Target: the Myb-like domain of Negative RAS protein regulator protein from Saccharomyces cerevisiae.

Target sequence: SARQIRKKWKEPEDIAFITTIMNNSQLLTFVEYFKPMKNFWKKISKILFQQYGYERNSRQCHDRFKVLY

Starting antibody Fv, numbered sequentially along each chain: VH: EVQLVQSGAEVKKPGESLKISCKGSGYNFTDHIHGWVRQMPGKGLEWMGLIYPDEDYIEYSPSFQGQVTISADKSITTAYLQWSSLKASDTAMYYCARTESPKSPSYASWGQGTLVTVSS VL: DIVMTQTPLSSPVTLGQPASISCRSSQSLVDIFGKIHLSWLQQRPGQPPRLLIYEASNRASGVPDRFSGSGAGTDFTLKISRVEAEDVGVYYCMQSRKPPFTFGGGTKVEIK

Predicted starting complex, target first:
């Protein structure tokens, strides 16, 4: 697929993403019931890159969460 | 070793201001949610609100919104609870508590409590 | 607000006998990952609260195995299989599913 088109989230990346969110679940209530914390998705993005090597910015992470949940 | 050490007991008069503290050590202060819990004499526990220092995010219980101010100073790993004008009904034990880890929302570590007595 | 209804209010128990404490929430405490945001706290006389059980059924570090939690959704139980003298105190359930976070009214466990 073209690199300028949105990169698809493949299963290993989704697992890493979901695992990362679960490992920060103290914040989950606020993501679900209140406007997401400013830096929450930046934190998820940083961990995703640092621990798994996936390059997803905070907006991409937030958008994926909305798709999955 | 994780520790939450609260400031000492306070005896105050109605109308005075007060700021009590909760110093955390033995963990990364900004990674955890810190909550404040009131226990009036002989009564149960009441959640007052919380702070997530990493984002300076503060959430108040509606019962305490506008009644207290929650804050933190990350440079000294300390959370605060303050009143601009104390009332006799603020007489209570006040606890700070910290979530167990970034992945657990339960309050696992508790301070020793700060007794606040407000009387004429 | 999620209302936490805790029974009984007082549980006098003969030393070595079991105790059972019930907590019911007005709304489900289960999140989108299936995690249950229900905790049990113990407050011994003159002491701060102590976490006993998190996520409905997991014992916190250092908590004896005579303490067990169970339940799902909205109905939860804390059991002490054999009450010891050190178990005297007030027990609270707490939900952290939806702000404002709320506690049950407490159950006083005492030796009769």
């Amino acid at each position: 697929s073209a690199r300028q088109i949105r990169k698809k989230w493949k299963e290993p990346e989704d697992i890493a993403f979901i695992t990362t969110i679960m490992n920060n679940s103290q914040l989950l209530t606020f993501v679900e019931y209140f406007k997401p914390m400013k830096n929450f998705w930046k934190k998820i993005s940083k961990i995703l890159f640092q621990q798994y090597g996936y390059e997803r910015n905070s907006r991409q992470c937030h958008d994926r969460f909305k798709v999955l949940y | 070793e994780v520790q939450l050490v609260q400031s000492g007991a306070e005896v105050k008069k109605p109308g005075e201001s007060l700021k009590i503290s909760c110093k955390g050590s033995g963990y990364n202060f900004t990674d955890h949610i810190h909550g404040w819990v009131r226990q009036m004499p002989g009564k149960g526990l009441e959640w007052m609100g919380l702070i997530y220092p990493d984002e300076d995010y503060i959430e108040y219980s509606p019962s305490f919104q506008g009644q207290v101010t929650i804050s933190a100073d990350k440079s000294i790993t300390t959370a605060y609870l303050q009143w601009s004008s104390l009332k006799a009904s603020d007489t209570a034990m006040y606890y700070c508590a910290r979530t167990e880890s970034p992945k657990s929302p339960s309050y696992a570590s508790w301070g020793q409590g700060t007794l606040v007595t407000v009387s004429s | 607000d999620i209302v936490m209804t805790q029974t009984p209010l007082s549980s006098p128990v003969t030393l070595g006998q079991p105790a059972s404490i019930s907590c019911r929430s007005s709304q489900s405490l289960v999140d989108i990952f299936g995690k249950i945001h229900l905790s049990w706290l113990q407050q011994r006389p003159g002491q701060p609260p102590r976490l006993l059980i998190y996520e409905a059924s997991n014992r916190a570090s250092g908590v004896p195995d005579r303490f067990s939690g169970s339940g799902a959704g909205t109905d939860f139980t804390l059991k002490i299989s054999r009450v010891e003298a050190e178990d005297v105190g007030v027990y609270y359930c707490m939900q952290s599913r939806k702000p404002p976070f709320t506690f049950g009214g407490g159950t006083k466990v005492e030796i009769k």

All structures and binding effects described here were computed, and none has been tested by experiment.

## Trial 1: heavy-chain P102N and K103M

With heavy-chain P102N and K103M in CDR-H3, predicted affinity was higher than for the starting design. The proline had made backbone hydrogen bonds with target S25 and Q26, while the lysine had rested against target N23 and bonded to S25 through its backbone. The new asparagine only grazed target N23 and S25, but the methionine paired backbone to backbone with target Q26, and heavy-chain S101 took over the bonds to S25 and Q26.

Light-chain K35 also exchanged a hydrogen bond to target S25 for packing against M22. Removing the rigid proline may have let CDR-H3 align its backbone more favorably, although neither mutation was tested alone. This design became the incumbent.

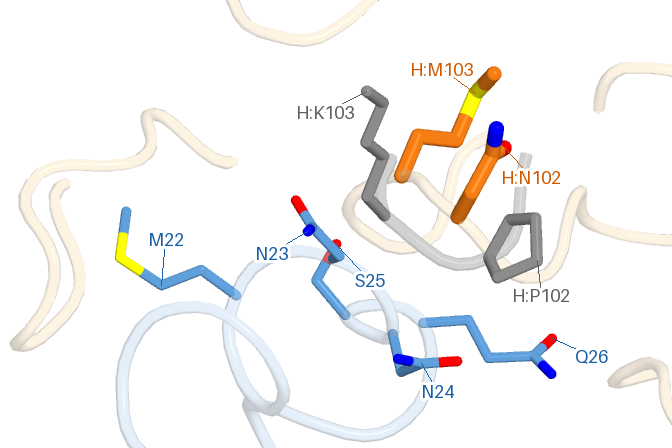
Heavy-chain P102N and K103M beside target N23, S25 and Q26, with old side chains in gray, new ones in orange and target residues in blue. Dashes in these pictures mark polar contacts in a single prediction; a bond that most other predictions lack is treated as absent in the text.

## Trial 2: heavy-chain E59I and N102L, light-chain D31Y

Combining heavy-chain E59I (CDR-H2) and N102L (CDR-H3) with light-chain D31Y (CDR-L1) gave much lower predicted affinity than the incumbent's. The replaced residues had made only glancing contacts: the glutamate with target F30, the asparagine with N23 and S25, and the aspartate with L28 and E32. The variant could not be placed reliably on the target, so its contacts offered no explanation. These peripheral sites may suit polar side chains better than hydrophobic or bulky ones. The mutations were dropped.

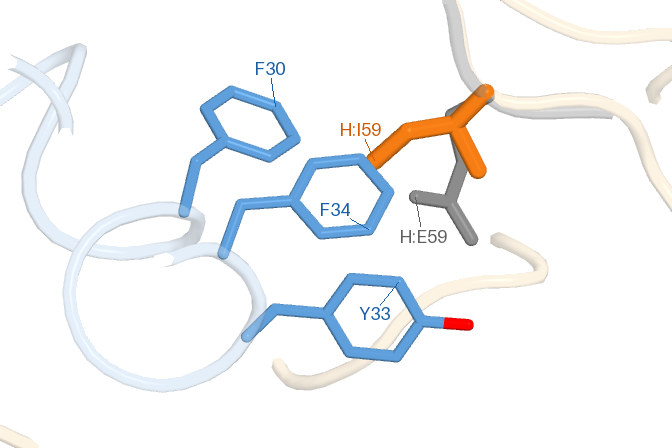
Heavy-chain E59I with target F30, Y33 and F34.

## Trial 3: heavy-chain Y57F and S101E, light-chain I32F

The variant carrying heavy-chain Y57F and S101E and light-chain I32F outperformed the incumbent in silico. In CDR-H2, heavy-chain F57 kept the tyrosine's packing against target F30, K35 and M37. In CDR-H3, heavy-chain E101 retained the backbone bonds to target S25 and Q26 and added a salt bridge to K43. In CDR-L1, light-chain F32 met target E32, F65 and Y69 as the isoleucine had, its ring perhaps fitting the aromatic neighbors better.

Elsewhere, heavy-chain E59 gained a salt bridge to target K35 and light-chain H37 a hydrogen bond to target T29, while light-chain F33 lost its packing against target Y69. No single mutation could be credited, and all three were carried forward.

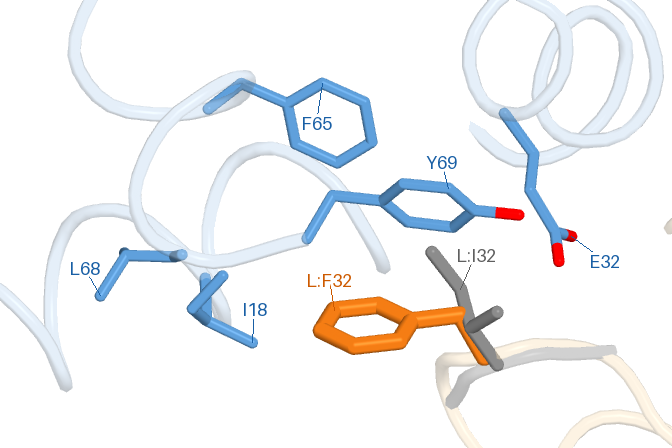
Light-chain I32F with target E32, F65, L68 and Y69.

## Trial 4: heavy-chain S104N, light-chain K35I and R97N

Predicted affinity was far lower after heavy-chain S104N and light-chain K35I and R97N. The CDR-H3 serine had only brushed target S25, but the CDR-L1 lysine had lain against target M22, S25 and L28, and the CDR-L3 arginine had formed a salt bridge with target E32 and a hydrogen bond to Y33. No dependable model of the complex emerged. A short, neutral asparagine cannot reproduce that salt bridge, which was one plausible cause. The incumbent stayed.

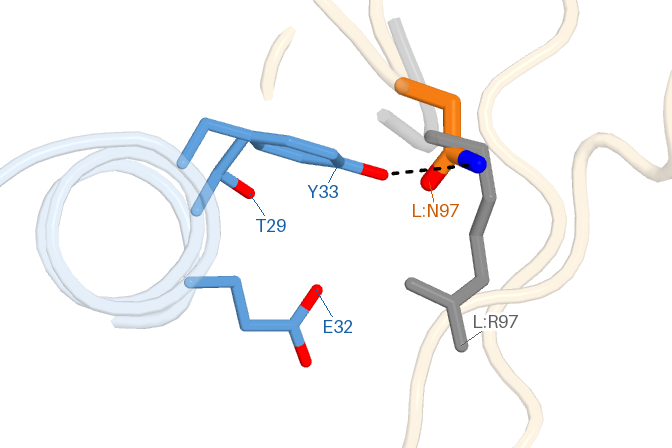
Light-chain R97N with target T29, E32 and Y33.

## Trial 5: heavy-chain I33N, D54S and P105N

Heavy-chain I33N, D54S and P105N together underperformed in silico by a wide margin. In CDR-H1, I33N traded packing against target Q26 and L27 for a hydrogen bond to the Q26 backbone. In CDR-H2, D54S kept a backbone bond to target N39 but lost the packing there. In CDR-H3, P105N still touched target Q26 and added hydrogen bonds to its backbone and to T29.

Meanwhile, heavy-chain E101 and M103 lost their backbone pairing with the target's S25–Q26 segment. The new polar contacts apparently did not compensate for that pairing and the lost hydrophobic contact. None of the mutations was kept.

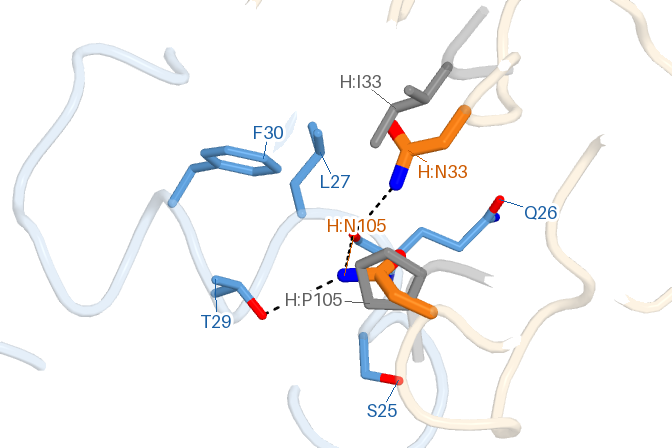
Heavy-chain I33N and P105N around target S25, Q26, L27 and T29.

## Trial 6: heavy-chain F57Y

Restoring tyrosine with heavy-chain F57Y left predicted affinity essentially unchanged. Both rings covered target F30, K35 and M37. Heavy-chain E59 lost its salt bridge to target K35, and light-chain H37 and P99 lost contacts with target T29, at no evident cost. The hydroxyl therefore seemed unimportant, suggesting that the gain in trial 3 came from one or both of its other mutations. The incumbent kept phenylalanine.

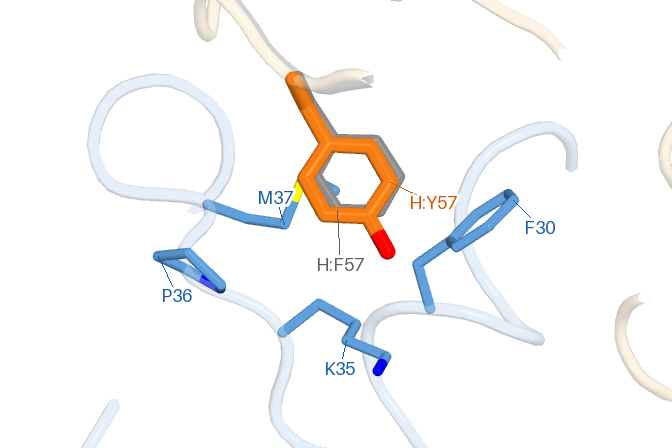
Heavy-chain F57Y with target F30, K35, P36 and M37.

## Trial 7: heavy-chain F57E and E59Y

The CDR-H2 pair of heavy-chain F57E and E59Y had much lower predicted affinity. Where phenylalanine had spanned target F30, K35 and M37, glutamate packed only against M37. The new tyrosine preserved contact with target F30 but could not form the salt bridge to K35. Nearby, heavy-chain E55 lost its packing against target M37 and its bond to the K38 backbone. Because the same salt bridge had vanished harmlessly in trial 6, replacing a ring with a charge on this largely hydrophobic patch seemed the likelier problem. The pair was discarded.

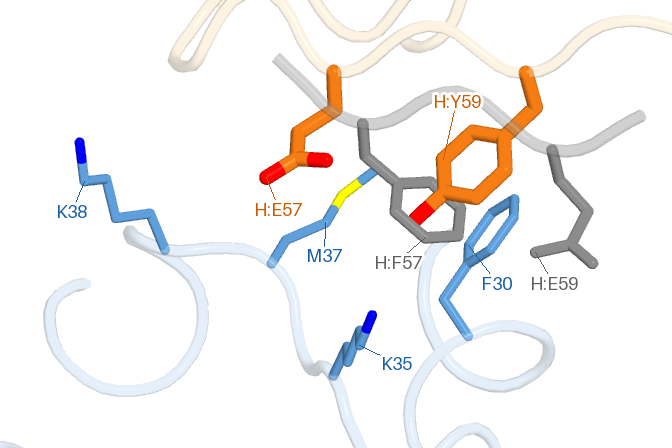
Heavy-chain F57E and E59Y with target F30, K35, M37 and K38.

## Trial 8: heavy-chain H32M and F57Y

With heavy-chain H32M and F57Y, the design underperformed in silico. In CDR-H1, histidine and methionine alike made only marginal contact with target Q26. The tyrosine held on to target F30, K35 and M37 and also reached P36. Heavy-chain D54 lost its packing against target N39, and heavy-chain E59 again lost its salt bridge. Since F57Y alone had been neutral, the decline pointed to H32M, at least in this pairing, though its direct contacts did not explain why. The incumbent was retained.

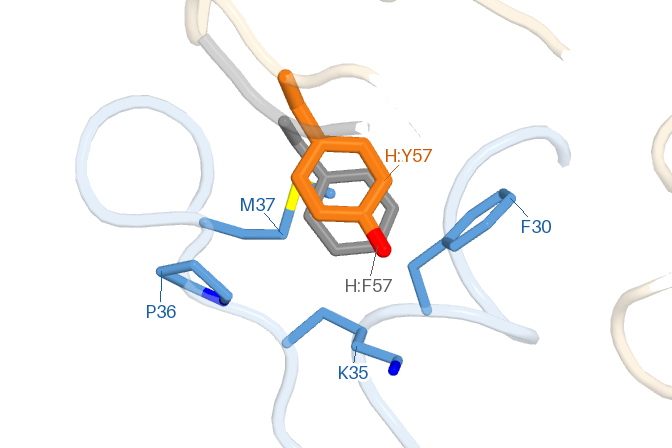
Heavy-chain F57Y beside target F30, K35, P36 and M37.

## Trial 9: heavy-chain E55V, F57K and E101Y

Heavy-chain E55V, F57K and E101Y sent predicted affinity sharply lower. In the incumbent, heavy-chain E55 of CDR-H2 had packed along target M37, K38 and N39 and hydrogen-bonded to the backbone of K38, N39 and F40, which a valine side chain cannot do. F57K replaced the ring near target K35 with a like charge, and E101Y removed the acid paired with target K43. Without a trustworthy bound structure, these possible costs could not be separated. Nothing was carried forward.

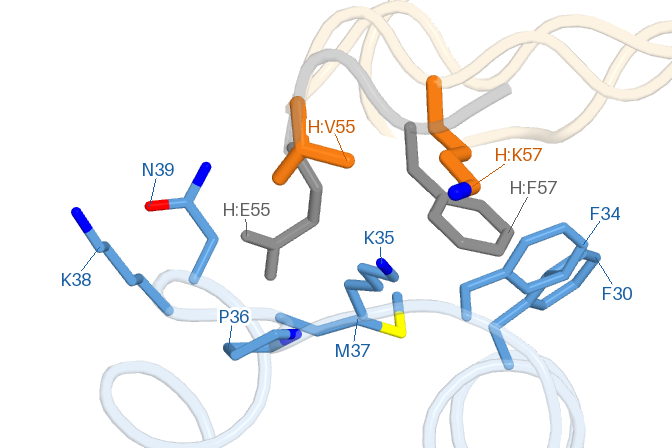
Heavy-chain E55V and F57K with target F30, K35, M37, K38 and N39.

## Trial 10: light-chain D31N, F33Y and P99G

A variant with light-chain D31N, F33Y and P99G greatly underperformed in silico. In CDR-L1, the aspartate had sat near the like-charged target E32, and the phenylalanine among target I18, I21, M22, L28 and F65. The CDR-L3 proline had leaned on target T29 and F30. The variant's placement was too uncertain to interpret. Any relief of charge repulsion may have been outweighed by a hydroxyl in a hydrophobic pocket, or by glycine's flexibility and missing side chain. The incumbent stood.

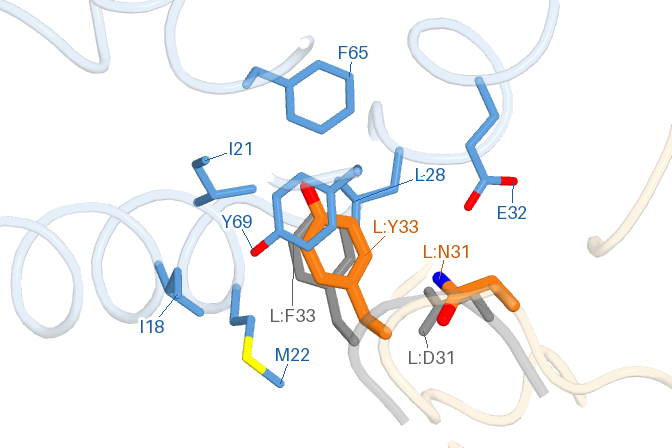
Light-chain F33Y and D31N with target I18, I21, M22, L28, E32 and F65.

## Trial 11: heavy-chain I33S, light-chain F32H

Pairing heavy-chain I33S with light-chain F32H resulted in far lower predicted affinity. Serine kept the backbone bond to target Q26 but lost the isoleucine's packing against Q26 and L27. Histidine still touched target Y69 and bonded to the backbone of L68 and Y69, but gave up E32 and F65. Light-chain K35, H37 and R97 lost contacts as well. As in trial 5, added hydrogen bonds seemed a poor exchange for nonpolar packing, and both mutations were dropped.

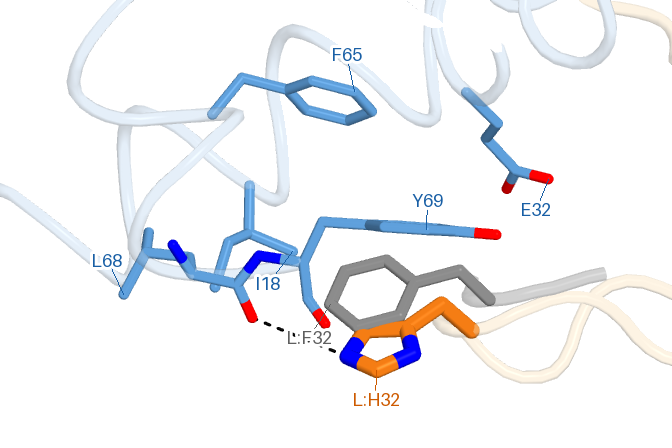
Light-chain F32H with target E32, F65, L68 and Y69.

## Trial 12: heavy-chain P105Y, light-chain K35M

In silico, heavy-chain P105Y with light-chain K35M heavily underperformed the incumbent. The proline had rested on target Q26, and the lysine on target M22, S25 and L28. No credible binding geometry was obtained for the variant. Tyrosine may have crowded or reshaped CDR-H3, or the lysine's charge may have mattered, but neither position was ever mutated alone. The incumbent was unchanged.

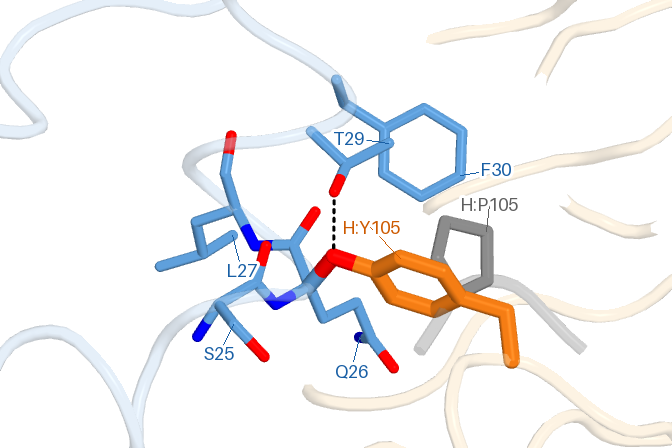
Heavy-chain P105Y with target S25, Q26, L27, T29 and F30.

## Trial 13: heavy-chain I33T

On its own, heavy-chain I33T gave much lower predicted affinity. Isoleucine had packed against target Q26 and L27 and bonded to Q26 through its backbone, whereas the threonine variant yielded no reliable complex. Threonine is similarly branched but smaller and polar. Together with the packing lost by asparagine and serine here, this suggested a need for hydrophobic bulk. Isoleucine was kept.

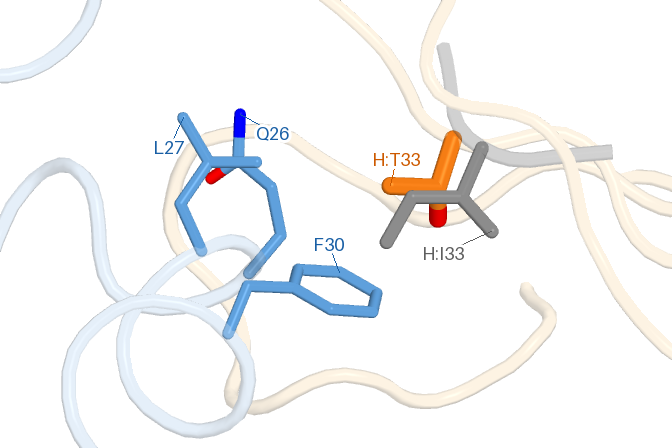
Heavy-chain I33T with target Q26, L27 and F30.

## Trial 14: heavy-chain E101M

On its own, heavy-chain E101M gave higher predicted affinity. Methionine preserved the backbone pairing with target S25 and Q26 but lost the salt bridge to K43. That target lysine paired instead with heavy-chain D31 and D54, and the latter stopped packing against target N39. Removing the glutamate may have eased crowding among negative charges while leaving the lysine well partnered. This variant became the incumbent.

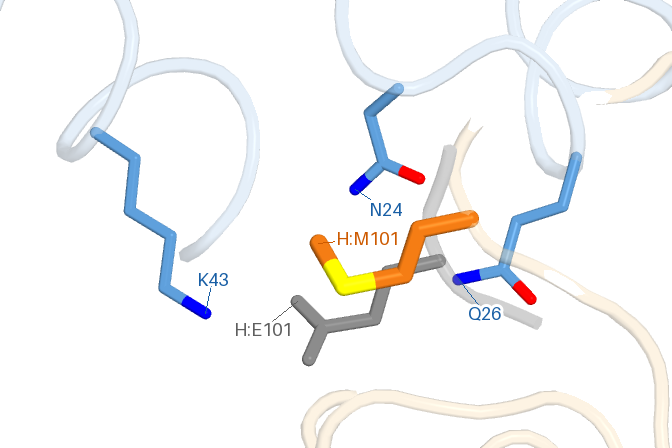
Heavy-chain E101M with target N24, Q26 and K43.

## The resulting design

The best design came from trial 14 and differed from the start by heavy-chain Y57F, S101M, P102N and K103M and light-chain I32F. Its predicted affinity was far higher than the starting design's, and its interface was modeled with moderate confidence.

Final sequence: VH: EVQLVQSGAEVKKPGESLKISCKGSGYNFTDHIHGWVRQMPGKGLEWMGLIYPDEDFIEYSPSFQGQVTISADKSITTAYLQWSSLKASDTAMYYCARTEMNMSPSYASWGQGTLVTVSS VL: DIVMTQTPLSSPVTLGQPASISCRSSQSLVDFFGKIHLSWLQQRPGQPPRLLIYEASNRASGVPDRFSGSGAGTDFTLKISRVEAEDVGVYYCMQSRKPPFTFGGGTKVEIK

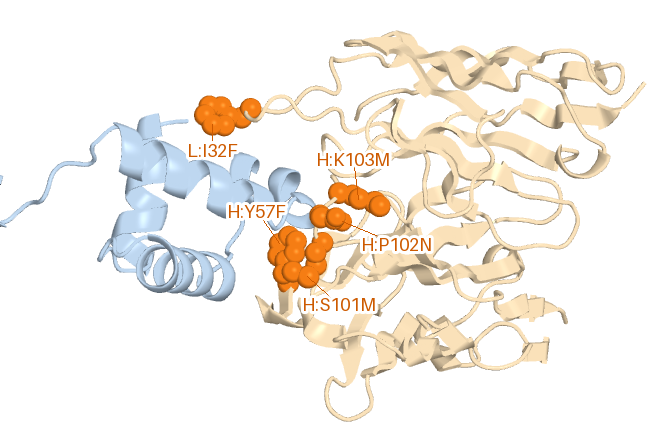
The whole final complex, with the target in pale blue, the binder in pale orange and side chains that differ from the start as orange spheres.

## What the predictions favored

The predictions favored nonpolar side chains on the target's hydrophobic patches. The clearest case was heavy-chain I33 against target Q26, L27 and F30. Heavy-chain position 57 accepted either phenylalanine or tyrosine over target F30, K35 and M37. Light-chain F32 lay against target F65, L68 and Y69, and light-chain F33 in the pocket around target I18, I21, M22 and L28, though both were tested only in combinations.

In CDR-H3, the models favored backbone pairing with target S25 and Q26, and methionine over glutamate at heavy-chain position 101. The best design also used heavy-chain E55 to bond to the target's K38–F40 backbone, heavy-chain D31 and D54 to meet target K43, and light-chain R97 to meet target E32.

The main things to avoid, by these predictions, were smaller or polar residues at heavy-chain position 33 and charged ones at 57. Combined mutations also cautioned against making light-chain F32 or F33 more polar, and against replacing heavy-chain P105 or light-chain K35. Designs that gained hydrogen bonds while losing hydrophobic packing or the CDR-H3 backbone pairing had much lower predicted affinity.